The target is a glutaredoxin domain-containing protein from Dasania marina, possibly a single domain of it: MTRPFKNLTPGNKMTEISIYGRADCPFCVKAVTLSKAKGYDYTFFNIIENNLTMDDLKKIIGRDVSTVPQIYKDKDYIGGYSEFEKTEIDSNS

The starting binder was a nanobody, numbered here sequentially along its chain: EVQLVESGGGLVQTGDSLRLSCAASGSSGEALMMAWFRQAPGKQRELVARVIVDDSLAYADFAKVRFTISRDTAKQTVYLQMSSLRPEDTAVYYCAVLIPGYYYWGQGTQVTVSS

Modelled complex:
């Protein structure tokens, strides 16, 4: 079964990290690598494949951002890679 | 949690029109982007059209003349009006919805255009 963007994920225990960026962006690659290393459930949203400019991304984020990556945990905005690197996404009970 | 259900696909003849619909259920917020993608067997998925939160539109080159994306925010529904269909438009069409922190897509609807 092929689903190009997202598997359906039932339940509220699954945290989804969303990374908006470009595939050729070094910090976007670092954000993906960090997510894999931490075992986060993440989605990379490629702004080029969705025909989005940085101005479009500003509208989508609702903030005056000028760089990628831009990262969310669920609905909560984290920021760029520096903010993401410092964020503790705690799954321990 | 958001569920997307595409409808409106089917078998049609070259030159026909179809209107695809995608209703988002379970959403409590405004979508930041709604989009249509398509994928023919053995080919890469490609963007057809998308609309973002300020109603700015973008179309793939193949769609600019023959297809129109629109949305009804009150119904949380996105549409793709396809005109002058050709056999090369044959594909599974997927809707996708971006909400803050979540990116959802549907199971797809088949469009088959015969000569």
């Amino acid at each position: 079964m092929t689903r190009p963007f997202k598997n359906l994920t039932p339940g509220n225990k699954m945290t989804e990290i969303s990374i908006y960026g470009r595939a050729d962006c070094p910090f976007c690659v670092k954000a993906v690598t960090l997510s894999k290393a931490k075992g986060y459930d993440y989605t990379f949203f490629n702004i080029i494949e969705n025909n989005l400019t940085m101005d479009d991304l500003k509208k989508i984020i609702g903030r005056d951002v000028s760089t990628v990556p831009q990262i969310y945990k669920d609905k909560d905005y984290i920021g760029g890679y520096s903010e993401f690197e410092k964020t503790e996404i705690d799954s321990n009970s | 949690e958001v569920q997307l259900v595409e409808s409106g696909g089917g078998l049609v003849q070259t030159g026909d029109s179809l209107r695809l619909s995608c209703a988002a259920s379970g959403s409590s917020g405004e979508a930041l982007m709604m989009a249509w993608f398509r994928q023919a067997p053995g080919k890469q998925r490609e963007l057809v059209a998308r609309v973002i939160v300020d109603d700015s539109l973008a179309y793939a080159d193949f769609a600019k003349v023959r297809f129109t994306i629109s949305r009804d925010t009150a119904k949380q529904t996105v549409y793709l009006q396809m005109s002058s269909l050709r056999p090369e438009d044959t594909a599974v069409y997927y809707c996708a919805v971006l909400i803050p922190g979540y990116y959802y897509w549907g199971q797809g609807t088949q469009v088959t255009v015969s000569s």

The site spanned the target's strand residues S18, Y20, F45 and Y72, a stretch from E49 to I61, and nearby loops. Initially the binder's CDR2 lay along that stretch, while CDR1 reached target F45 and I60, and CDR3 reached Y20, F45 and K75. All structures and outcomes here come from computation, not from measured binding.

## Candidate 1: S56E/Y59D

S56E/Y59D was predicted to be very harmful. These CDR2 residues had only grazed target K59 and N51, respectively, and the variant could not be placed reliably. The added negative charge may have been unsuitable, but neither mutation was tested alone.

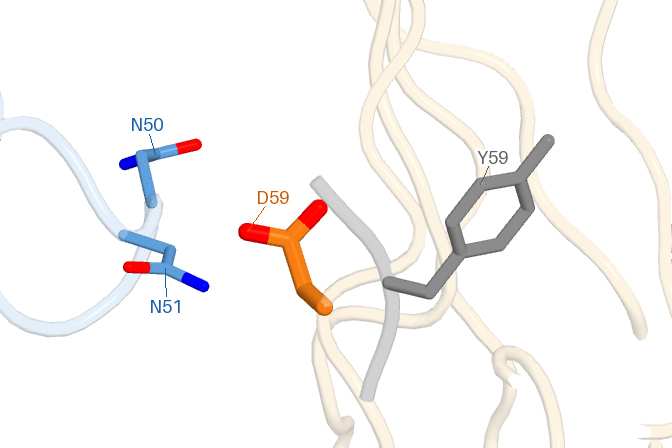
Y59D overlaid on the earlier pose, with the old side chain in gray, the new one in orange, and target N50 and N51 in blue. In every panel, a dashed line is a polar contact in that particular model; the text follows the consensus of the predictions, so the two can differ.

## Candidate 2: D54Q

Computed binding went down with D54Q. In CDR2, aspartate had formed a salt bridge with target K59, whereas neutral glutamine made no lasting contact. A new hydrogen bond from binder R50 to the target's N50 backbone apparently could not compensate.

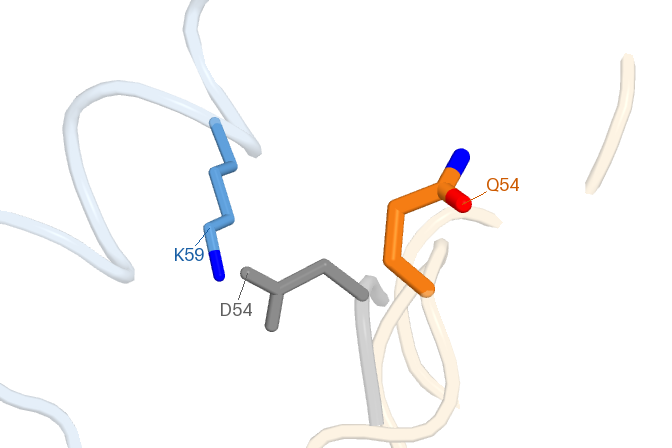
D54Q beside target K59.

## Candidate 3: G101P

G101P was expected to enhance affinity, and it became the best design so far. The CDR3 glycine had only brushed the target. Proline rested against target Y72 and K75, and its backbone hydrogen-bonded to S18 and Y20. Its ring probably both supplied nonpolar surface and held the loop in a suitable shape.

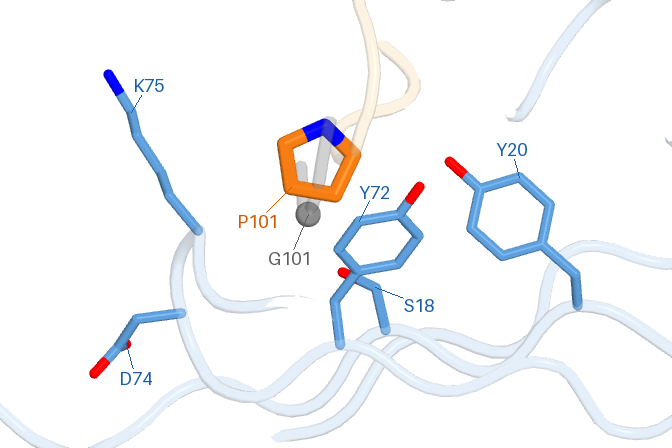
G101P with target S18, Y20, Y72, D74 and K75.

## Candidate 4: P100D

The modelled interaction got weaker with P100D. This CDR3 proline had lightly touched target Y20 and I60, and aspartate merely skimmed Y20, Y72 and K75. The pose moved, separating binder L98 from target F45 and breaking P101's bond to target S18. A charge probably suited this largely nonpolar patch poorly.

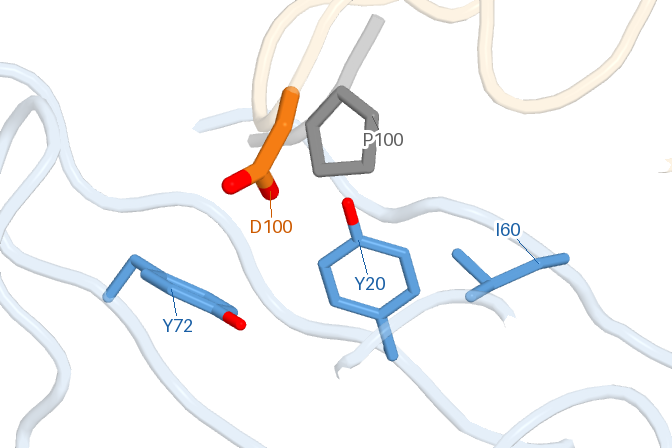
P100D near target Y20, I60 and Y72.

## Candidate 5: P101D/Y102F

P101D/Y102F was computed to be strongly unfavorable. In a shifted pose, binder residue 101 lost its backbone hydrogen bonds and lay against target D74, where like charges may have repelled. Residue 102 gave up its contacts with target K6, E16 and K75. Either mutation could have contributed.

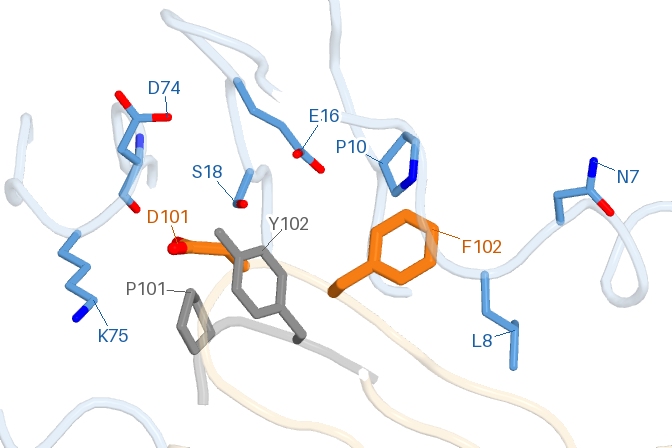
P101D/Y102F with target residues including E16, S18, D74 and K75.

## Candidate 6: A58E/Y102F

A58E/Y102F was expected to reduce affinity sharply. CDR2's A58 had sat against target N51, and Y102 against target K6, E16 and K75. No dependable pose emerged, and the effect of enlarging and charging residue 58 could not be separated from that of removing the tyrosine hydroxyl.

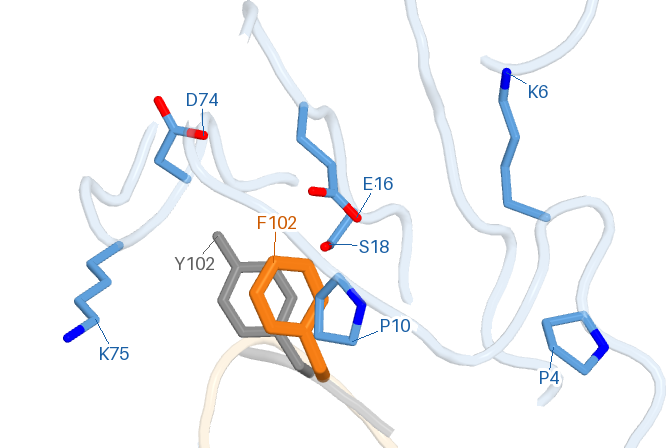
Y102F with target residues including K6, E16 and K75.

## Candidate 7: D54Y

D54Y was predicted to be harmful. Tyrosine still touched target K59 and added a hydrogen bond to target D56, but the salt bridge disappeared, as did binder V53's contact with K59. Together with D54Q, this suggested that the negative charge mattered.

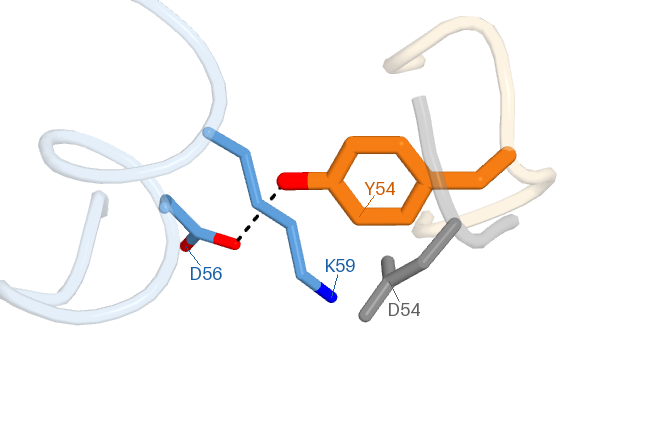
D54Y with target D56 and K59.

## Candidate 8: R50Q

With R50Q, computed binding fell steeply. This CDR2 arginine had formed a salt bridge with target D56, lain against L52 and hydrogen-bonded to the backbone of N50 and N51. Glutamine, shorter and neutral, probably could not fill these roles, and the pose became uncertain.

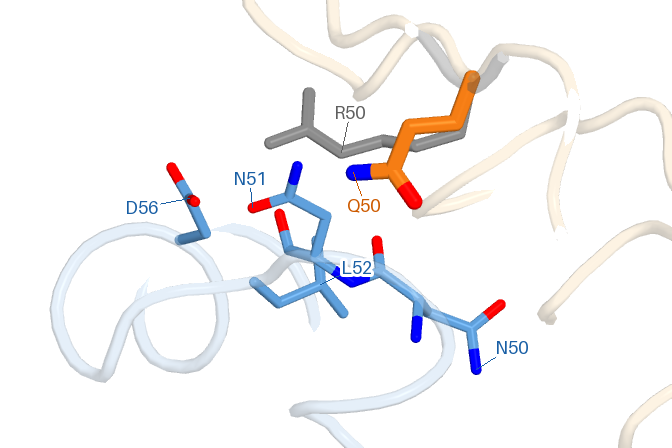
R50Q overlaid on the earlier pose, with target N50, N51, L52 and D56.

## Candidate 9: Y103L

Y103L was predicted to be harmless, but brought no gain and was not kept. Leucine preserved CDR3's contact with target F45, while the hydrogen bond to N50 and P101's bond to target S18 were lost. An aromatic ring seemed dispensable here.

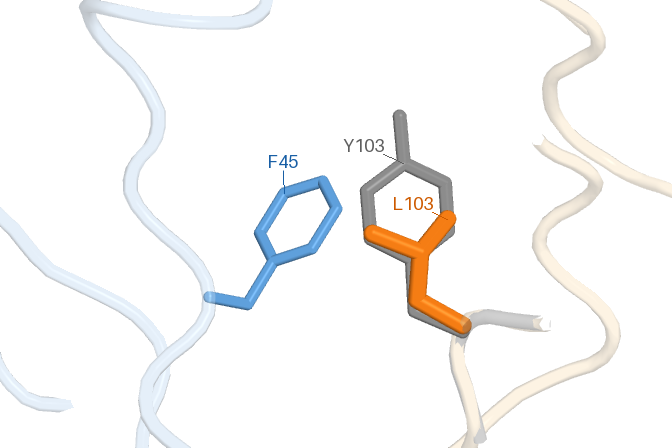
Y103L beside target F45, with the old binder overlaid on the new pose.

## Candidate 10: P100V

The modelled interaction got stronger with P100V, which joined G101P in the best design so far. Where proline had made only glancing contacts, valine settled against target Y72, and binder I52 also met target I60. A branched nonpolar side chain plausibly matched this patch better than proline or aspartate.

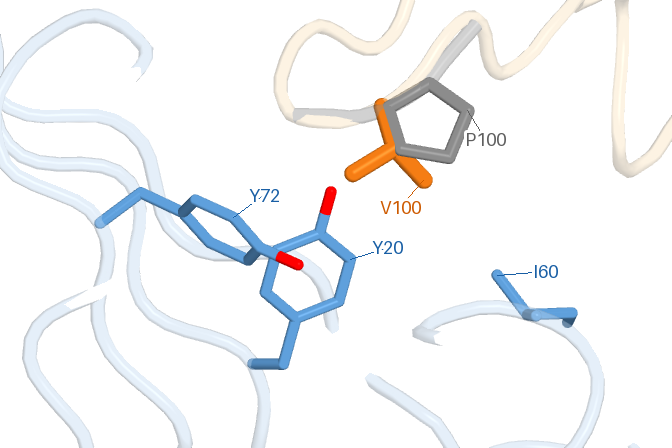
P100V with target Y20, I60 and Y72.

## Candidate 11: A58L

A58L was computed to be highly unfavorable. Leucine touched target N51 just as alanine had, so the contacts did not explain the drop. Limited room beside this polar residue was one possibility.

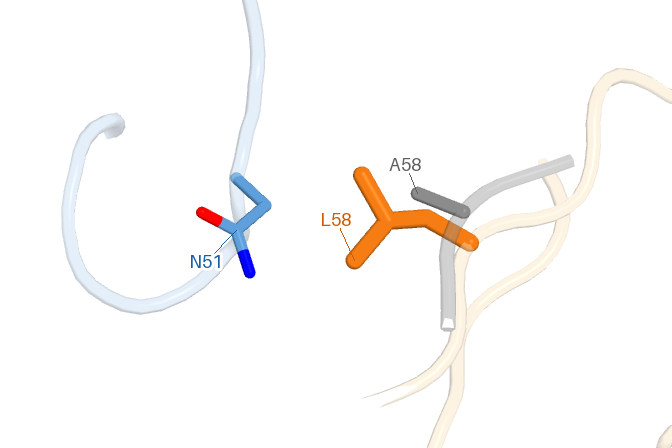
A58L beside target N51.

## Candidate 12: R50F

A large loss of affinity was expected from R50F, which yielded no trustworthy pose. Phenylalanine could offer neither the charge that paired with target D56 nor a hydrogen bond to the N51 backbone. With both polar and aromatic replacements faring badly, arginine's combination of reach and charge appeared important.

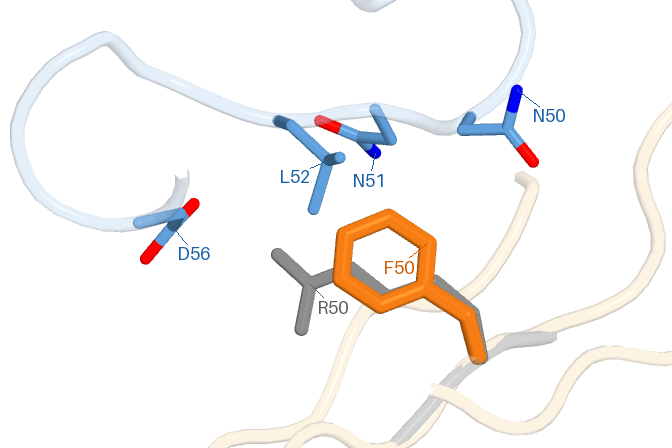
R50F overlaid on the earlier pose, with target N50, N51, L52 and D56.

## Candidate 13: P101I

Computed binding dropped markedly with P101I. Isoleucine still met target Y72, but the backbone bonds to S18 and Y20 vanished. The pose changed, drawing binder V100 off Y72 and bringing CDR3 against target L8, N12 and M14. Proline's backbone constraint therefore seemed to matter beyond its nonpolar character.

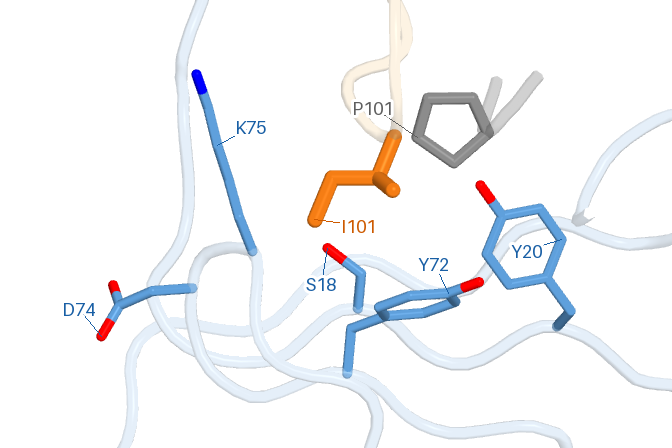
P101I with target S18, Y20, Y72, D74 and K75.

## Candidate 14: V53S/Y102P

The modelled interaction became much weaker with V53S/Y102P. CDR2's V53 had leaned on target K59, and Y102 on target E16 and K75, but the variant had no reliable placement. Lost side-chain surface or a distorted CDR3 could have been responsible.

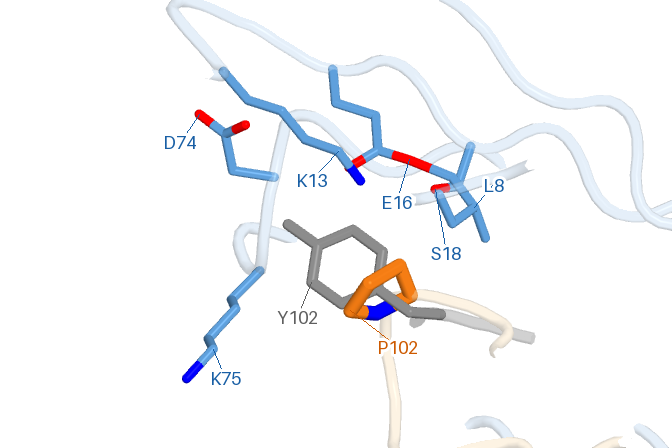
Y102P with target residues including E16, D74 and K75.

## Candidate 15: I52L/Y104L

I52L/Y104L was expected to reduce affinity. In CDR2, residue 52 stayed on target D56 but exchanged I60 for target L52, while CDR3's previously unengaged residue 104 reached target N12. The accompanying shift loosened binder V53 and D54 from target K59, a plausible cost attributable to neither mutation alone.

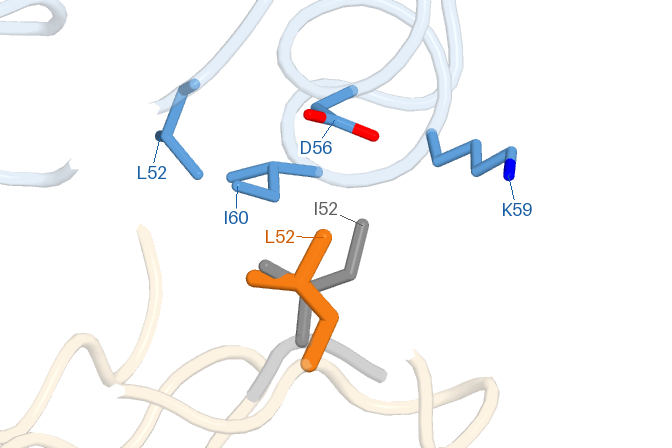
I52L with target L52, D56, K59 and I60.

## Candidate 16: A58D

A58D was computed to be unfavorable. Aspartate kept the contact with target N51, but the binder repositioned, losing P101's bond to target S18 and Y102's contact with target E16. Every replacement tried at 58 was larger than alanine, so crowding remained a possible explanation.

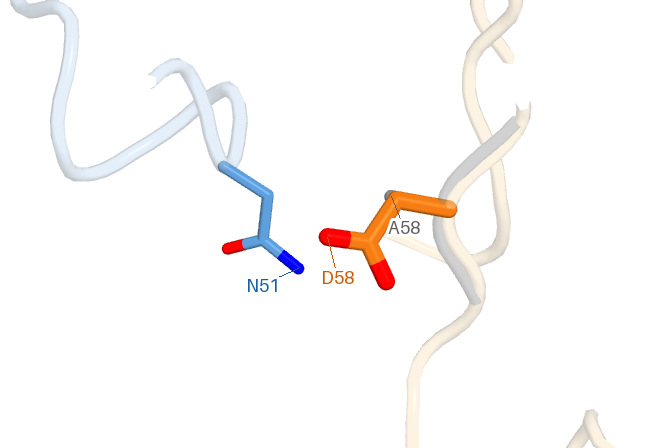
A58D beside target N51, with the old binder overlaid on the new pose.

## Candidate 17: L32D/Y103Q

L32D/Y103Q was predicted to be helpful and was carried forward. CDR1's residue 32 largely withdrew from target I60, while glutamine at 103 retained both the F45 contact and the N50 hydrogen bond. In the adjusted pose, the backbone of framework W105 bonded to target N12, Y102 moved from target E16 to M14, and P101's bond to target S18 was lost. Neither mutation could be credited separately.

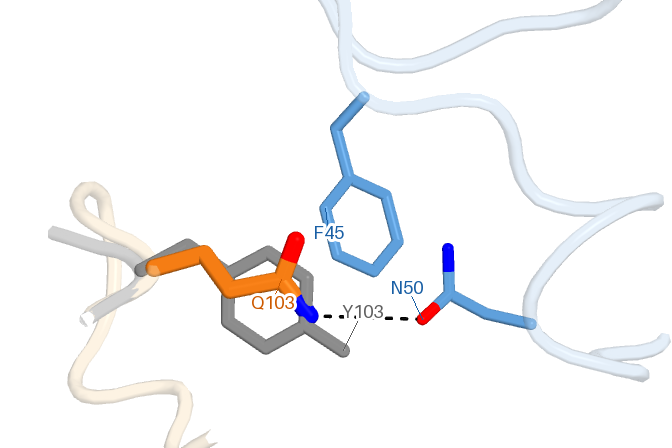
Y103Q with target F45 and N50, with the old binder overlaid on the new pose.

## The resulting design and its interface

The best design overall carried L32D/P100V/G101P/Y103Q: EVQLVESGGGLVQTGDSLRLSCAASGSSGEADMMAWFRQAPGKQRELVARVIVDDSLAYADFAKVRFTISRDTAKQTVYLQMSSLRPEDTAVYYCAVLIVPYQYWGQGTQVTVSS

Its interface was modelled with confidence, and its predicted binding was far better than that of the starting nanobody.

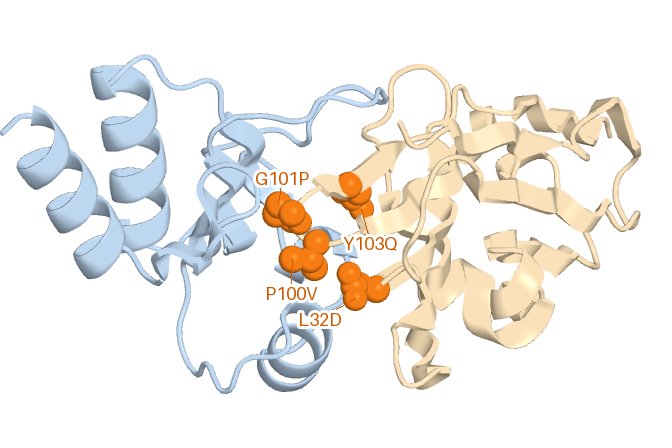
The final complex, with the target in pale blue, the binder in pale orange and the mutated side chains as orange spheres.

The predictions favored two charge pairs in CDR2: arginine at binder position 50 facing target D56, and aspartate at 54 facing target K59. Between them in sequence, nonpolar I52 and V53 lay along the target helix, and nearby a small alanine at 58 suited target N51.

In CDR3, they favored valine at 100 against target I60, I61 and Y72, followed by proline at 101 with its backbone bonded to target Y20. Binder M33 and L98 covered target F45, though neither was varied. Position 103 accepted aromatic, aliphatic or, alongside L32D, polar side chains that stayed on F45. Tyrosine at 102 was the cautious choice, since it was only ever replaced together with another residue.

The predictions argued against removing either CDR2 charge, enlarging residue 58, placing aspartate at 100, or giving up proline at 101.